Researcher: How does a nanobody grip a mostly helical surface where greasy side chains lie among lysines and exposed backbone groups? The target is an HTH araC/xylS-type domain-containing protein from Spirochaetota.

Target: MEYWVGFKGAHFELLRERGFLNPQQPFVEIGLQNDILDLYSEILEEVRDQKPLYQIVASAKILSLIAEINACARRRAQTSHAAQIVESAKFIMAEKIYGDIDISSIASQLGISVSRLNEIFKTYTSMTPYQYYIHIKIHAAKNLLEQGDLSVKEVAYRLGFEDQYHFSRLFKQKTGIAPSQWRAFMYE

Starting nanobody: QVQLQESGGGLVQPGGSLRLSCAASGSISSINNMGWYRQAPGKQREPVAISLSSGRTGYAEPVKGRFTISRDNAQNKVYLQMNSLKPEDTAVYYCWLNEVNKFELSWGQGTQVTVSS

Modelled complex:
């Protein structure tokens, strides 16, 4: 399904000058946007009804349509960029799951401040970066405990905890069950 | 901010059944674990059953095969079906909840289960 509208005149030049019309990037992906579809339908209605001064009203709505398309594309690009940073941060943490991390180092590597990393990470995951790191370590700990090859102490040290009692407390806080009880509790 | 309300406890004869219910209210993360602990007279509180947010369940050895935990994620409720009850199951049963973005468990006030002739 394809919708189209054509336009010309002085407004075209203004839009090109301000970068809203770029012949080098003639396509944008904005998904299905009801506001944009509604505006398109209003333009069609103006052209169909042809009330006095309809050309001026339609021209104004076409400018609004182009502005909305560009604003939507910019918002989606910014959201995609922040999501990419969050996914990159998750990847770095996963690579270091058997060690430790420095949030300042991760933020620096991704070209943003610690404050900004915390903000976007919480927006996309509902957790701070450190909370997420503990979450993935606890998930890995469940699998290691279930395999049965390692003691609780060995699992804690393998995952980079220097203190097995700190590990045990965090594990119980996150799962409700001490690590020493986990294998028996989850055995079917 | 999370509040837990247990119900369904009571007195039952050995071999009988009870169904405990726990409703969670307040501002709750959609990703959470829920479960049951119990505390018998003169003993420390011990875990009974867990229902993970993933759908996995687990049970303490003394209750395996007799107790079944289930949950209603839409209503943030967890249930404990207790069958073939024994006098050693007599305890105060506590519901608990943990949210993925928190490090502390939320606890209910407990419900008494008494198994005796």
């Amino acid at each position: 399904m394809e919708y189209w509208v054509g336009f010309k005149g002085a407004h075209f030049e203004l839009l090109r000058e301000r970068g809203f019309l770029n012949p080098q990037q003639p396509f944008v992906e904005i998904g299905l946007q009801n506001d944009i579809l509604d505006l398109y339908s209003e333009i069609l209605e103006e052209v169909r009804d042809q009330k006095p001064l309809y050309q001026i009203v339609a021209s104004a709505k076409i400018l609004s349509l182009i502005a909305e398309i560009n604003a939507c594309a910019r918002r989606r690009a910014q959201t995609s960029h922040a999501a990419q940073i969050v996914e990159s941060a998750k990847f770095i943490m996963a690579e270091k799951i058997y060690g430790d991390i420095d949030i300042s180092s991760i933020a620096s590597q991704l070209g943003i401040s610690v404050s900004r990393l915390n903000e976007i990470f919480k927006t996309y995951t509902s957790m701070t970066p450190y909370q997420y790191y503990i979450h993935i370590k606890i998930h890995a700990a469940k699998n290691l405990l279930e395999q049965g090859d390692l003691s609780v102490k060995e699992v804690a040290y393998r995952l980079g905890f220097e203190d097995q009692y700190h590990f045990s407390r965090l594990f119980k806080q996150k799962t409700g069950i001490a690590p020493s009880q986990w294998r028996a509790f989850m055995y079917e | 901010q999370v509040q837990l309300q247990e119900s369904g406890g009571g007195l039952v004869q050995p071999g009988g059944s009870l169904r405990l219910s726990c409703a969670a209210s307040g501002s709750i993360s959609s990703i959470n674990n829920m479960g049951w602990y119990r505390q018998a007279p003169g003993k420390q509180r011990e875990p009974v059953a867990i229902s993970l947010s993933s759908g996995r369940t687990g049970y303490a050895e003394p209750v395996k095969g007799r107790f079944t935990i289930s949950r209603d994620n839409a209503q943030n409720k967890v249930y404990l079906q207790m069958n073939s009850l024994k006098p050693e199951d007599t305890a105060v049963y506590y519901c608990w909840l943990n949210e993925v973005n928190k490090f502390e468990l939320s606890w209910g006030q407990g419900t008494q289960v008494t198994v005796s002739s």

Modeller: It has to cover the hydrophobic patches while giving buried polar groups partners. Every structure and binding effect here is computed, not measured. Numbering is sequential along each chain, with no antibody scheme, and each design mutates the best binder so far, the template.

Researcher: Binder S30 has no steady contact, and I50 rests against target I177 and F185. What is the predicted effect of S30I/I50V?

Modeller: Strongly positive, so this becomes the template. I30, in CDR1, grazes target S126, while V50, in CDR2, keeps both partners. The smaller valine may fit that patch better, but either mutation could be responsible.

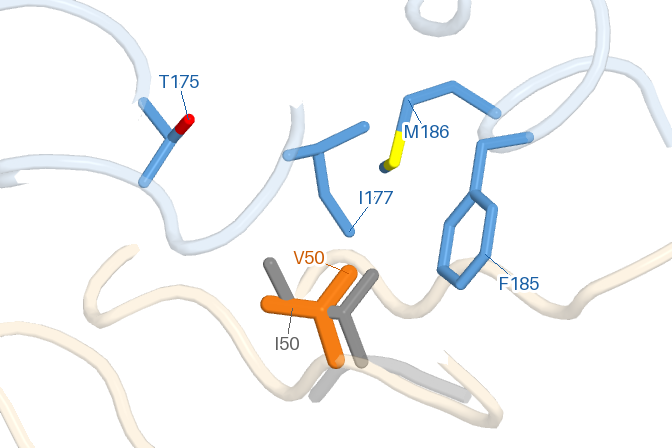
I50V near target I177 and F185, with the old side chain gray, the new one orange and target residues blue. In every panel, a dashed line is a polar contact in that particular model; the text goes by what most predictions agree on, which may be fewer bonds.

Researcher: In CDR3, the backbone of N101 hydrogen-bonds to target Q131. Does N101S lose or gain predicted affinity?

Modeller: It loses heavily, and the template stays. No reliable pose emerges, and a backbone bond doesn't explain why the side chain should matter.

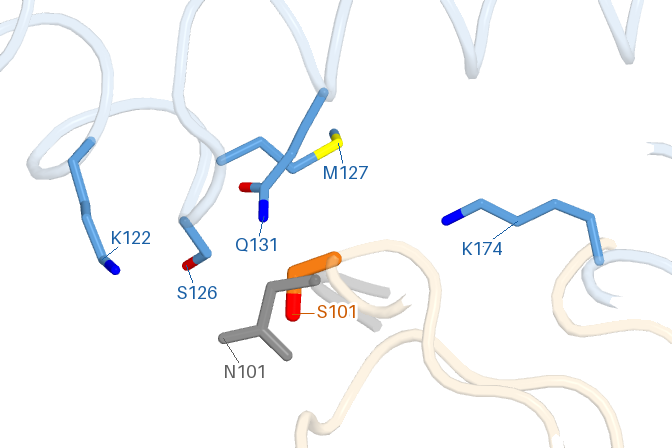
N101S laid onto the earlier pose, near target M127 and Q131.

Researcher: In CDR2, R56 forms a salt bridge with target E146 and leans on M186, which binder T57 brushes. Does R56L/T57Q leave binding unchanged?

Modeller: No, predicted binding falls sharply, with no dependable pose. Leucine cannot pair with glutamate, a plausible cause, though T57Q may contribute.

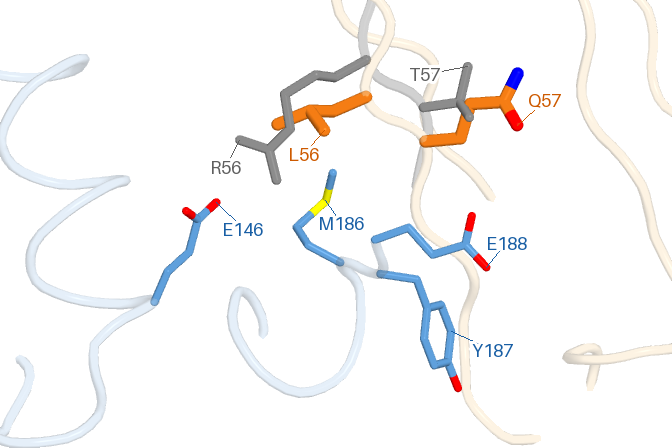
R56L/T57Q near target E146 and M186.

Researcher: S54, also in CDR2, makes no lasting target contact. What does S54D do to modelled binding?

Modeller: It improves it and is carried forward. D54 finds no steady partner either, and binder R56 stops packing against target M186. Longer-range attraction to the target's lysines is possible, but the contacts don't explain the gain.

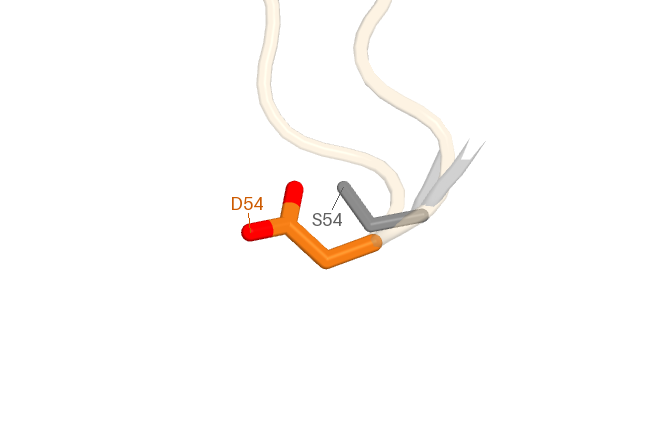
S54D, with no target residue close enough to draw.

Researcher: In CDR1, N33 hydrogen-bonds to the backbone of target K174. Is N33D expected to lose or gain affinity?

Modeller: To lose a great deal. D33 trades that bond for a salt bridge with target K142. Binder N98 now bonds to the K174 backbone but loses its packing there, while binder W96 and V100 release target T175 and M127, respectively. The charge pair apparently fails to repay that disruption.

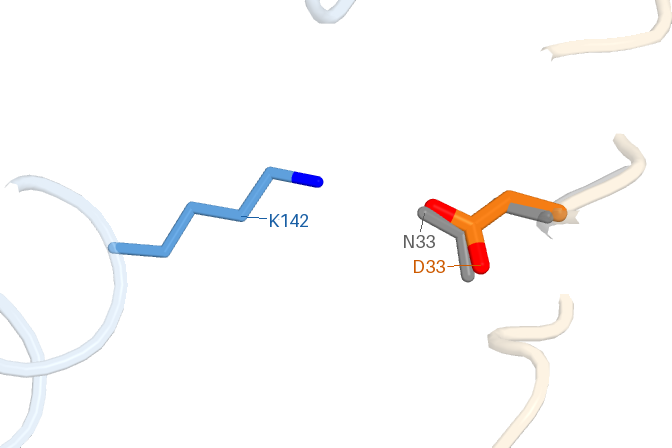
N33D beside target K142, with the old binder laid onto the new pose.

Researcher: Binder V50 touches target I177 and F185. F103, in CDR3, nestles against target Y130, Q131, I134, L170 and K174, its backbone bonding to Q173. Does V50I/F103I leave binding unchanged?

Modeller: No, predicted binding drops steeply. I50 keeps only F185, and I103 only packs against Q173. Nearby bonds rearrange, with binder N33 switching to the backbone of target T175. Lost hydrophobic packing at either site could be the cause.

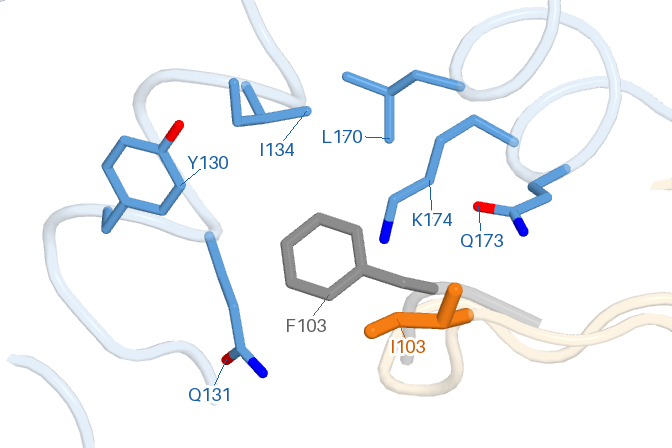
F103I near target Y130, I134, L170 and Q173.

Researcher: And the effect of F103I alone, replacing the ring that lies against target Y130, I134 and L170?

Modeller: Neutral in the prediction, so the template keeps F103. I103 again meets only target Q173, so the ring's contacts seem dispensable here. That implicates V50I in the previous loss, alone or in combination with F103I.

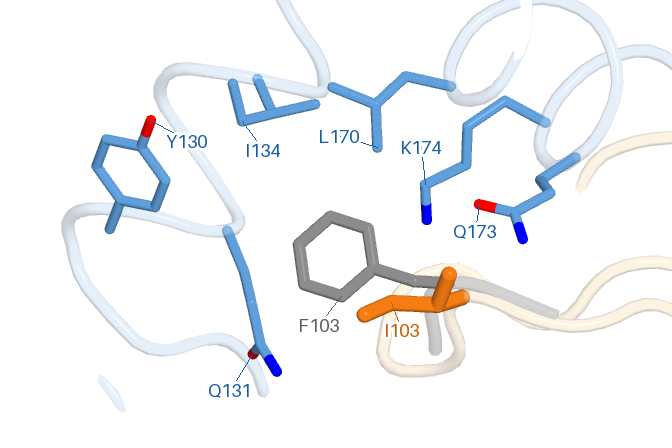
F103I with target Y130, Q131, I134, L170, Q173 and K174.

Researcher: Binder I30 skims target T125 and S126. Does I30R lose or gain affinity?

Modeller: It loses predicted affinity. R30 makes the same faint contacts, so they offer no explanation. Added positive charge may be unwelcome near this lysine-bearing surface.

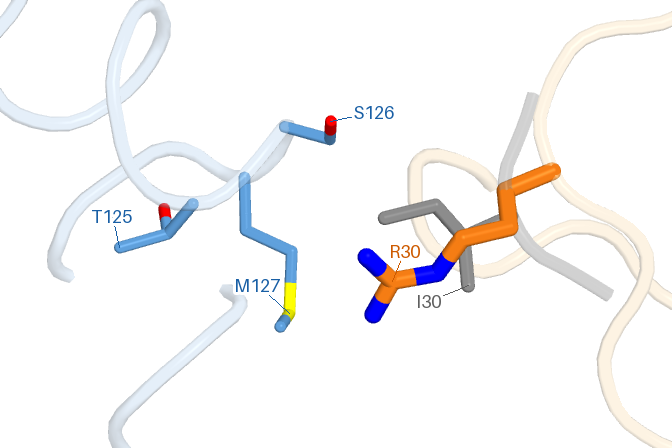
I30R near target T125, S126 and M127.

Researcher: G58, in CDR2, lightly touches target F185 and M186, and the backbone of K102, in CDR3, bonds to target K174. Is binding unchanged with G58K/K102G?

Modeller: No, it is predicted to be far weaker, and the binder's placement is uncertain. Lysine may crowd the hydrophobic patch, or glycine may make CDR3 too flexible.

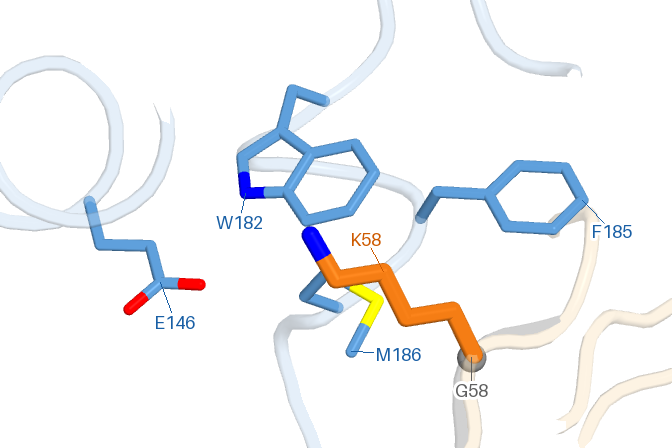
G58K laid onto the earlier pose, near target F185 and M186.

Researcher: Binder N101 still bonds to target Q131 through its backbone. What is the effect of N101S now that the template carries S54D?

Modeller: Neutral, as modelled, and it isn't adopted. S101 preserves the bond. The earlier loss seems to depend on context or on that uncertain pose, rather than on a need for asparagine.

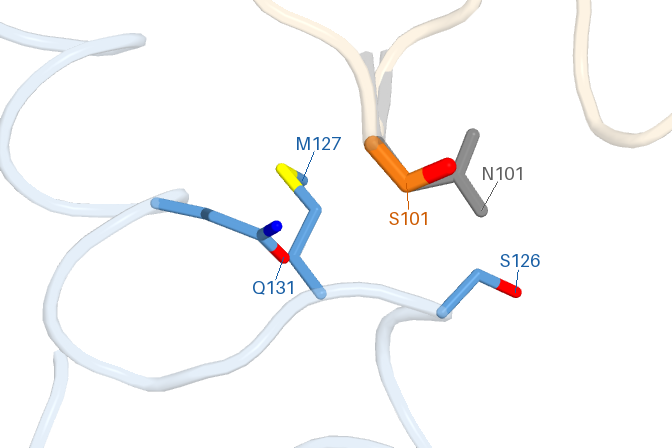
N101S near target S126, M127 and Q131.

Researcher: In CDR3, N98 lies against target K174, and L105 against target Q173. Does N98L/L105K lose or gain affinity?

Modeller: The prediction is a large loss, without a trustworthy pose. Leucine removes a polar group beside target backbone, and lysine brings positive charge toward target K172 and K174. Either could hurt.

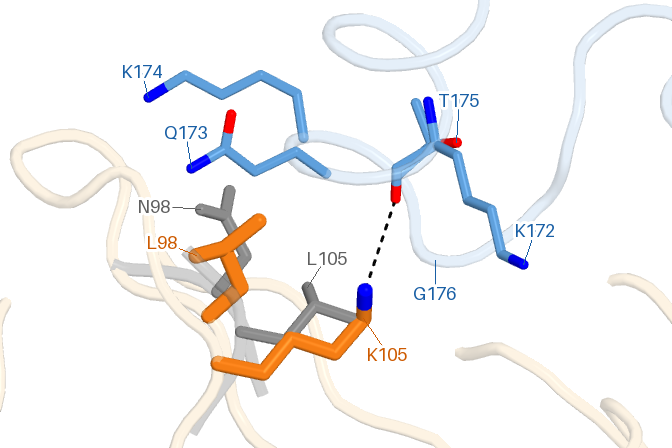
N98L/L105K near target K172, Q173 and K174.

Researcher: Y59, in CDR2, pairs backbone to backbone with target F185, and binder N101 has its bond to target Q131. Does Y59I/N101V leave binding unchanged?

Modeller: No, computed binding falls a long way, and no convincing pose remains. Both new side chains branch next to the backbone, which might distort the geometry those bonds need.

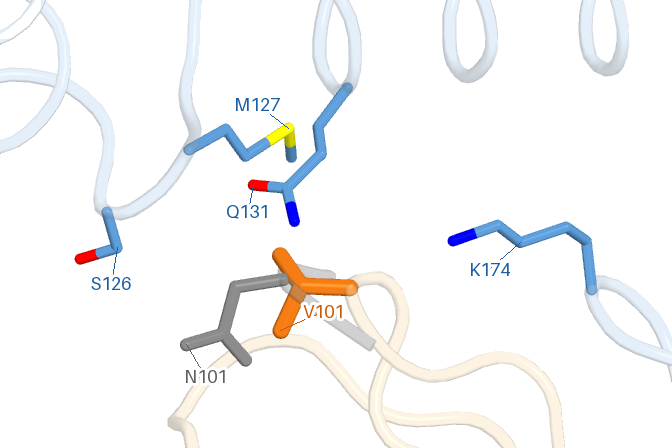
N101V near target M127, Q131 and K174.

Researcher: N32, in CDR1, grazes target H135 and K174, while binder N101 holds target Q131. What is the predicted effect of N32D/N101S?

Modeller: Positive, and both join the template. D32 brushes only H135, S101 keeps the backbone bond, and binder L105 gains packing against target G176. Since N101S alone is neutral on the same template, N32D probably drives the gain, perhaps through charge complementarity, although no salt bridge appears.

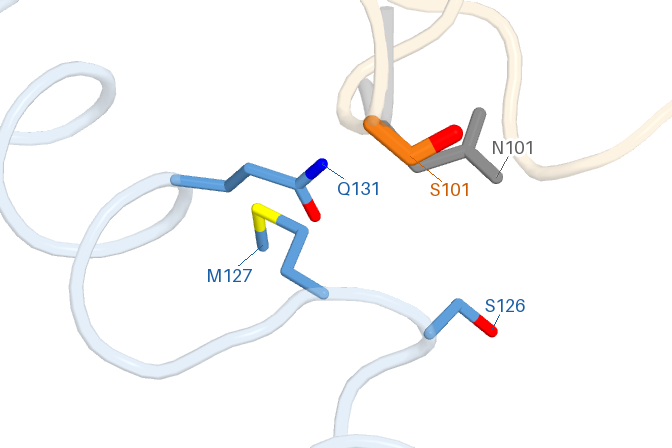
N101S beside target S126, M127 and Q131.

Researcher: Binder N33 bonds to the backbone of target K174, and L52, in CDR2, covers target W182 and M186. Does N33H/L52R lose or gain affinity?

Modeller: It is predicted to lose substantially, and cannot be placed with confidence. Histidine may not reproduce asparagine's bond, and arginine puts charge on a greasy patch. Their effects can't be separated.

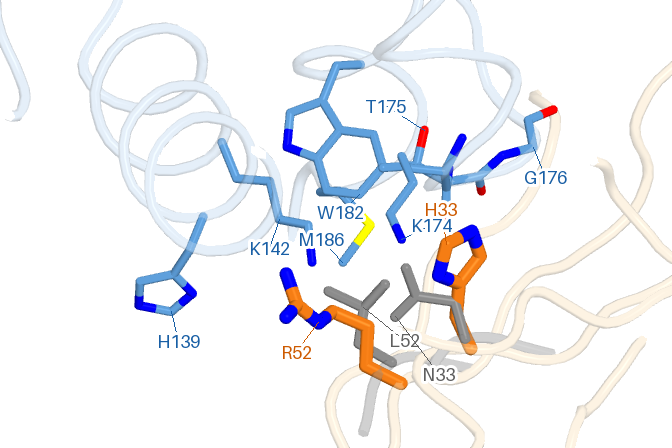
N33H/L52R laid onto the earlier pose, near target K174, W182 and M186.

Researcher: Binder K102 meets target K174 through its backbone. Does K102W leave binding unchanged?

Modeller: No, predicted binding goes down. W102 retains the bond, but binder L105 loses target G176. The bulky ring may nudge the loop, outweighing any benefit of removing a positive charge.

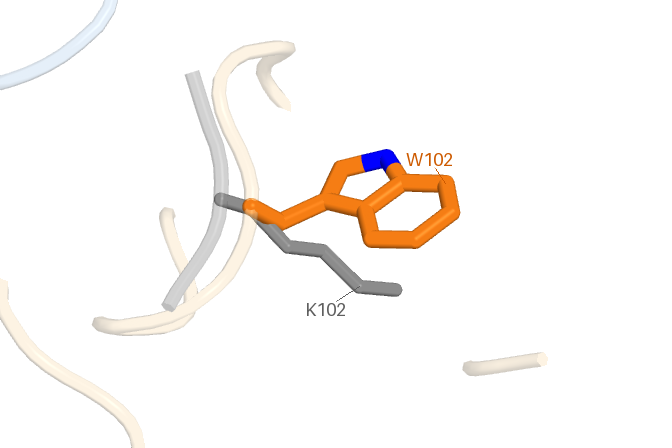
K102W, with no target residue near enough to show.

Researcher: Binder V50 sits against target I177 and F185, and binder G58 just reaches target F185 and M186. What is the effect of V50I/G58W?

Modeller: Strongly negative in the prediction, and the pose shifts. W58 presses on target Q181 and F185, while I50 keeps only I177. Binder D32 gains a salt bridge with target K142, but binder N33 loses its bond to target K174, and framework P47 leaves F185. The combined bulk probably displaces the binder.

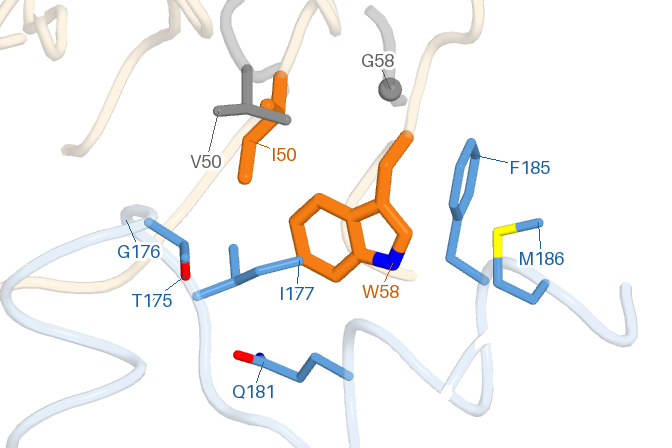
V50I/G58W near target I177, Q181 and F185.

Researcher: Binder Y59 shares a backbone hydrogen bond with target F185. Does Y59L lose or gain predicted affinity?

Modeller: Neither, and the template keeps tyrosine. L59 makes the same bond, suggesting the ring matters little.

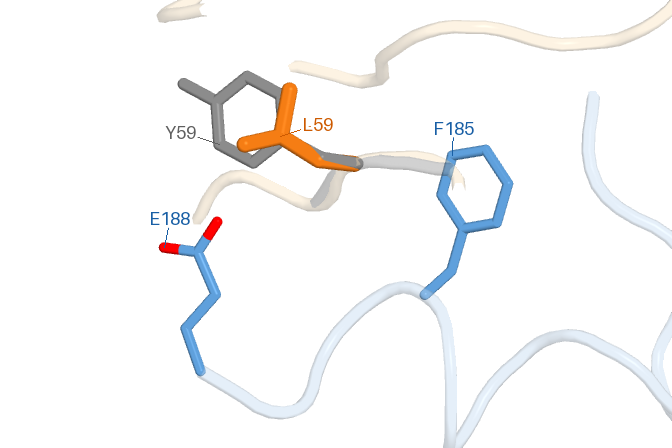
Y59L near target F185 and E188.

Researcher: Binder N98 contacts target K174, and binder F103 covers target Y130, Q131, I134 and L170. Does N98R/F103V leave binding unchanged?

Modeller: No, expected binding is much weaker. R98 still lies against K174, bringing like charges together, and V103 only skims target Q173 and K174. Binder V100 and K102 lose their backbone bonds to K174. Repulsion is the likelier cause, given the earlier tolerance of F103I, but neither mutation is isolated.

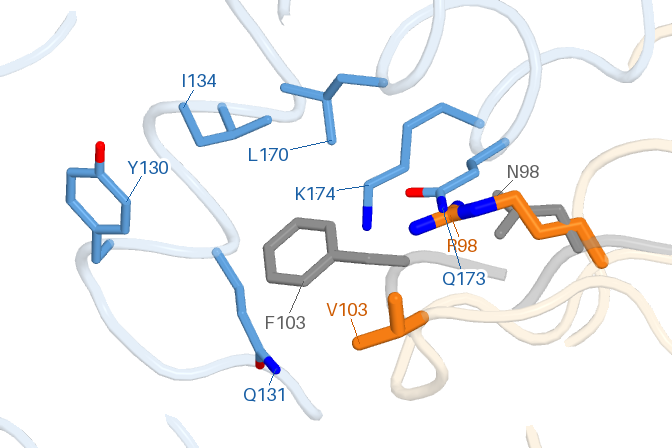
N98R/F103V near target Y130, L170, Q173 and K174.

Researcher: Which design comes out best overall?

Modeller: The one carrying S30I/N32D/I50V/S54D/N101S. It is predicted to bind far better than the start, with a confidently modelled interface.

Its sequence: QVQLQESGGGLVQPGGSLRLSCAASGSISIIDNMGWYRQAPGKQREPVAVSLSDGRTGYAEPVKGRFTISRDNAQNKVYLQMNSLKPEDTAVYYCWLNEVSKFELSWGQGTQVTVSS

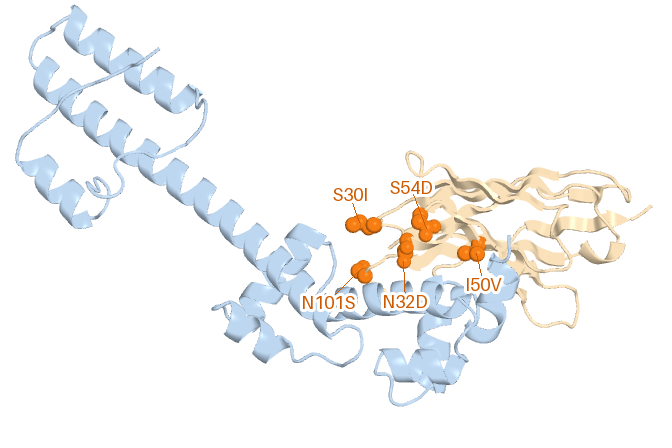
The final complex, target pale blue and binder pale orange, with side chains that differ from the start as orange spheres.

Researcher: What does this target want from a binder?

Modeller: The predictions favor hydrogen bonds around target K174 and G176, from binder N33, framework Y37 and the CDR3 backbone, with an uncharged N98 alongside. They favor compact hydrophobic residues, binder P47, V50 and L52, over target I177, W182, F185 and M186, with glycine at 58 and R56 paired with target E146, though much of that rests on paired mutations. Binder F103 covers another hydrophobic patch, yet isoleucine is tolerated. Positions 59 and 101 bond through backbone and can accept leucine and serine, respectively, the latter depending on context.

Aspartate is favored at peripheral binder positions 32 and 54, but not at 33, even with a new salt bridge. The predictions discourage arginine at 30 and tryptophan at 102, and, less cleanly, extra bulk at 50 and 58 or new positive charge near target K174.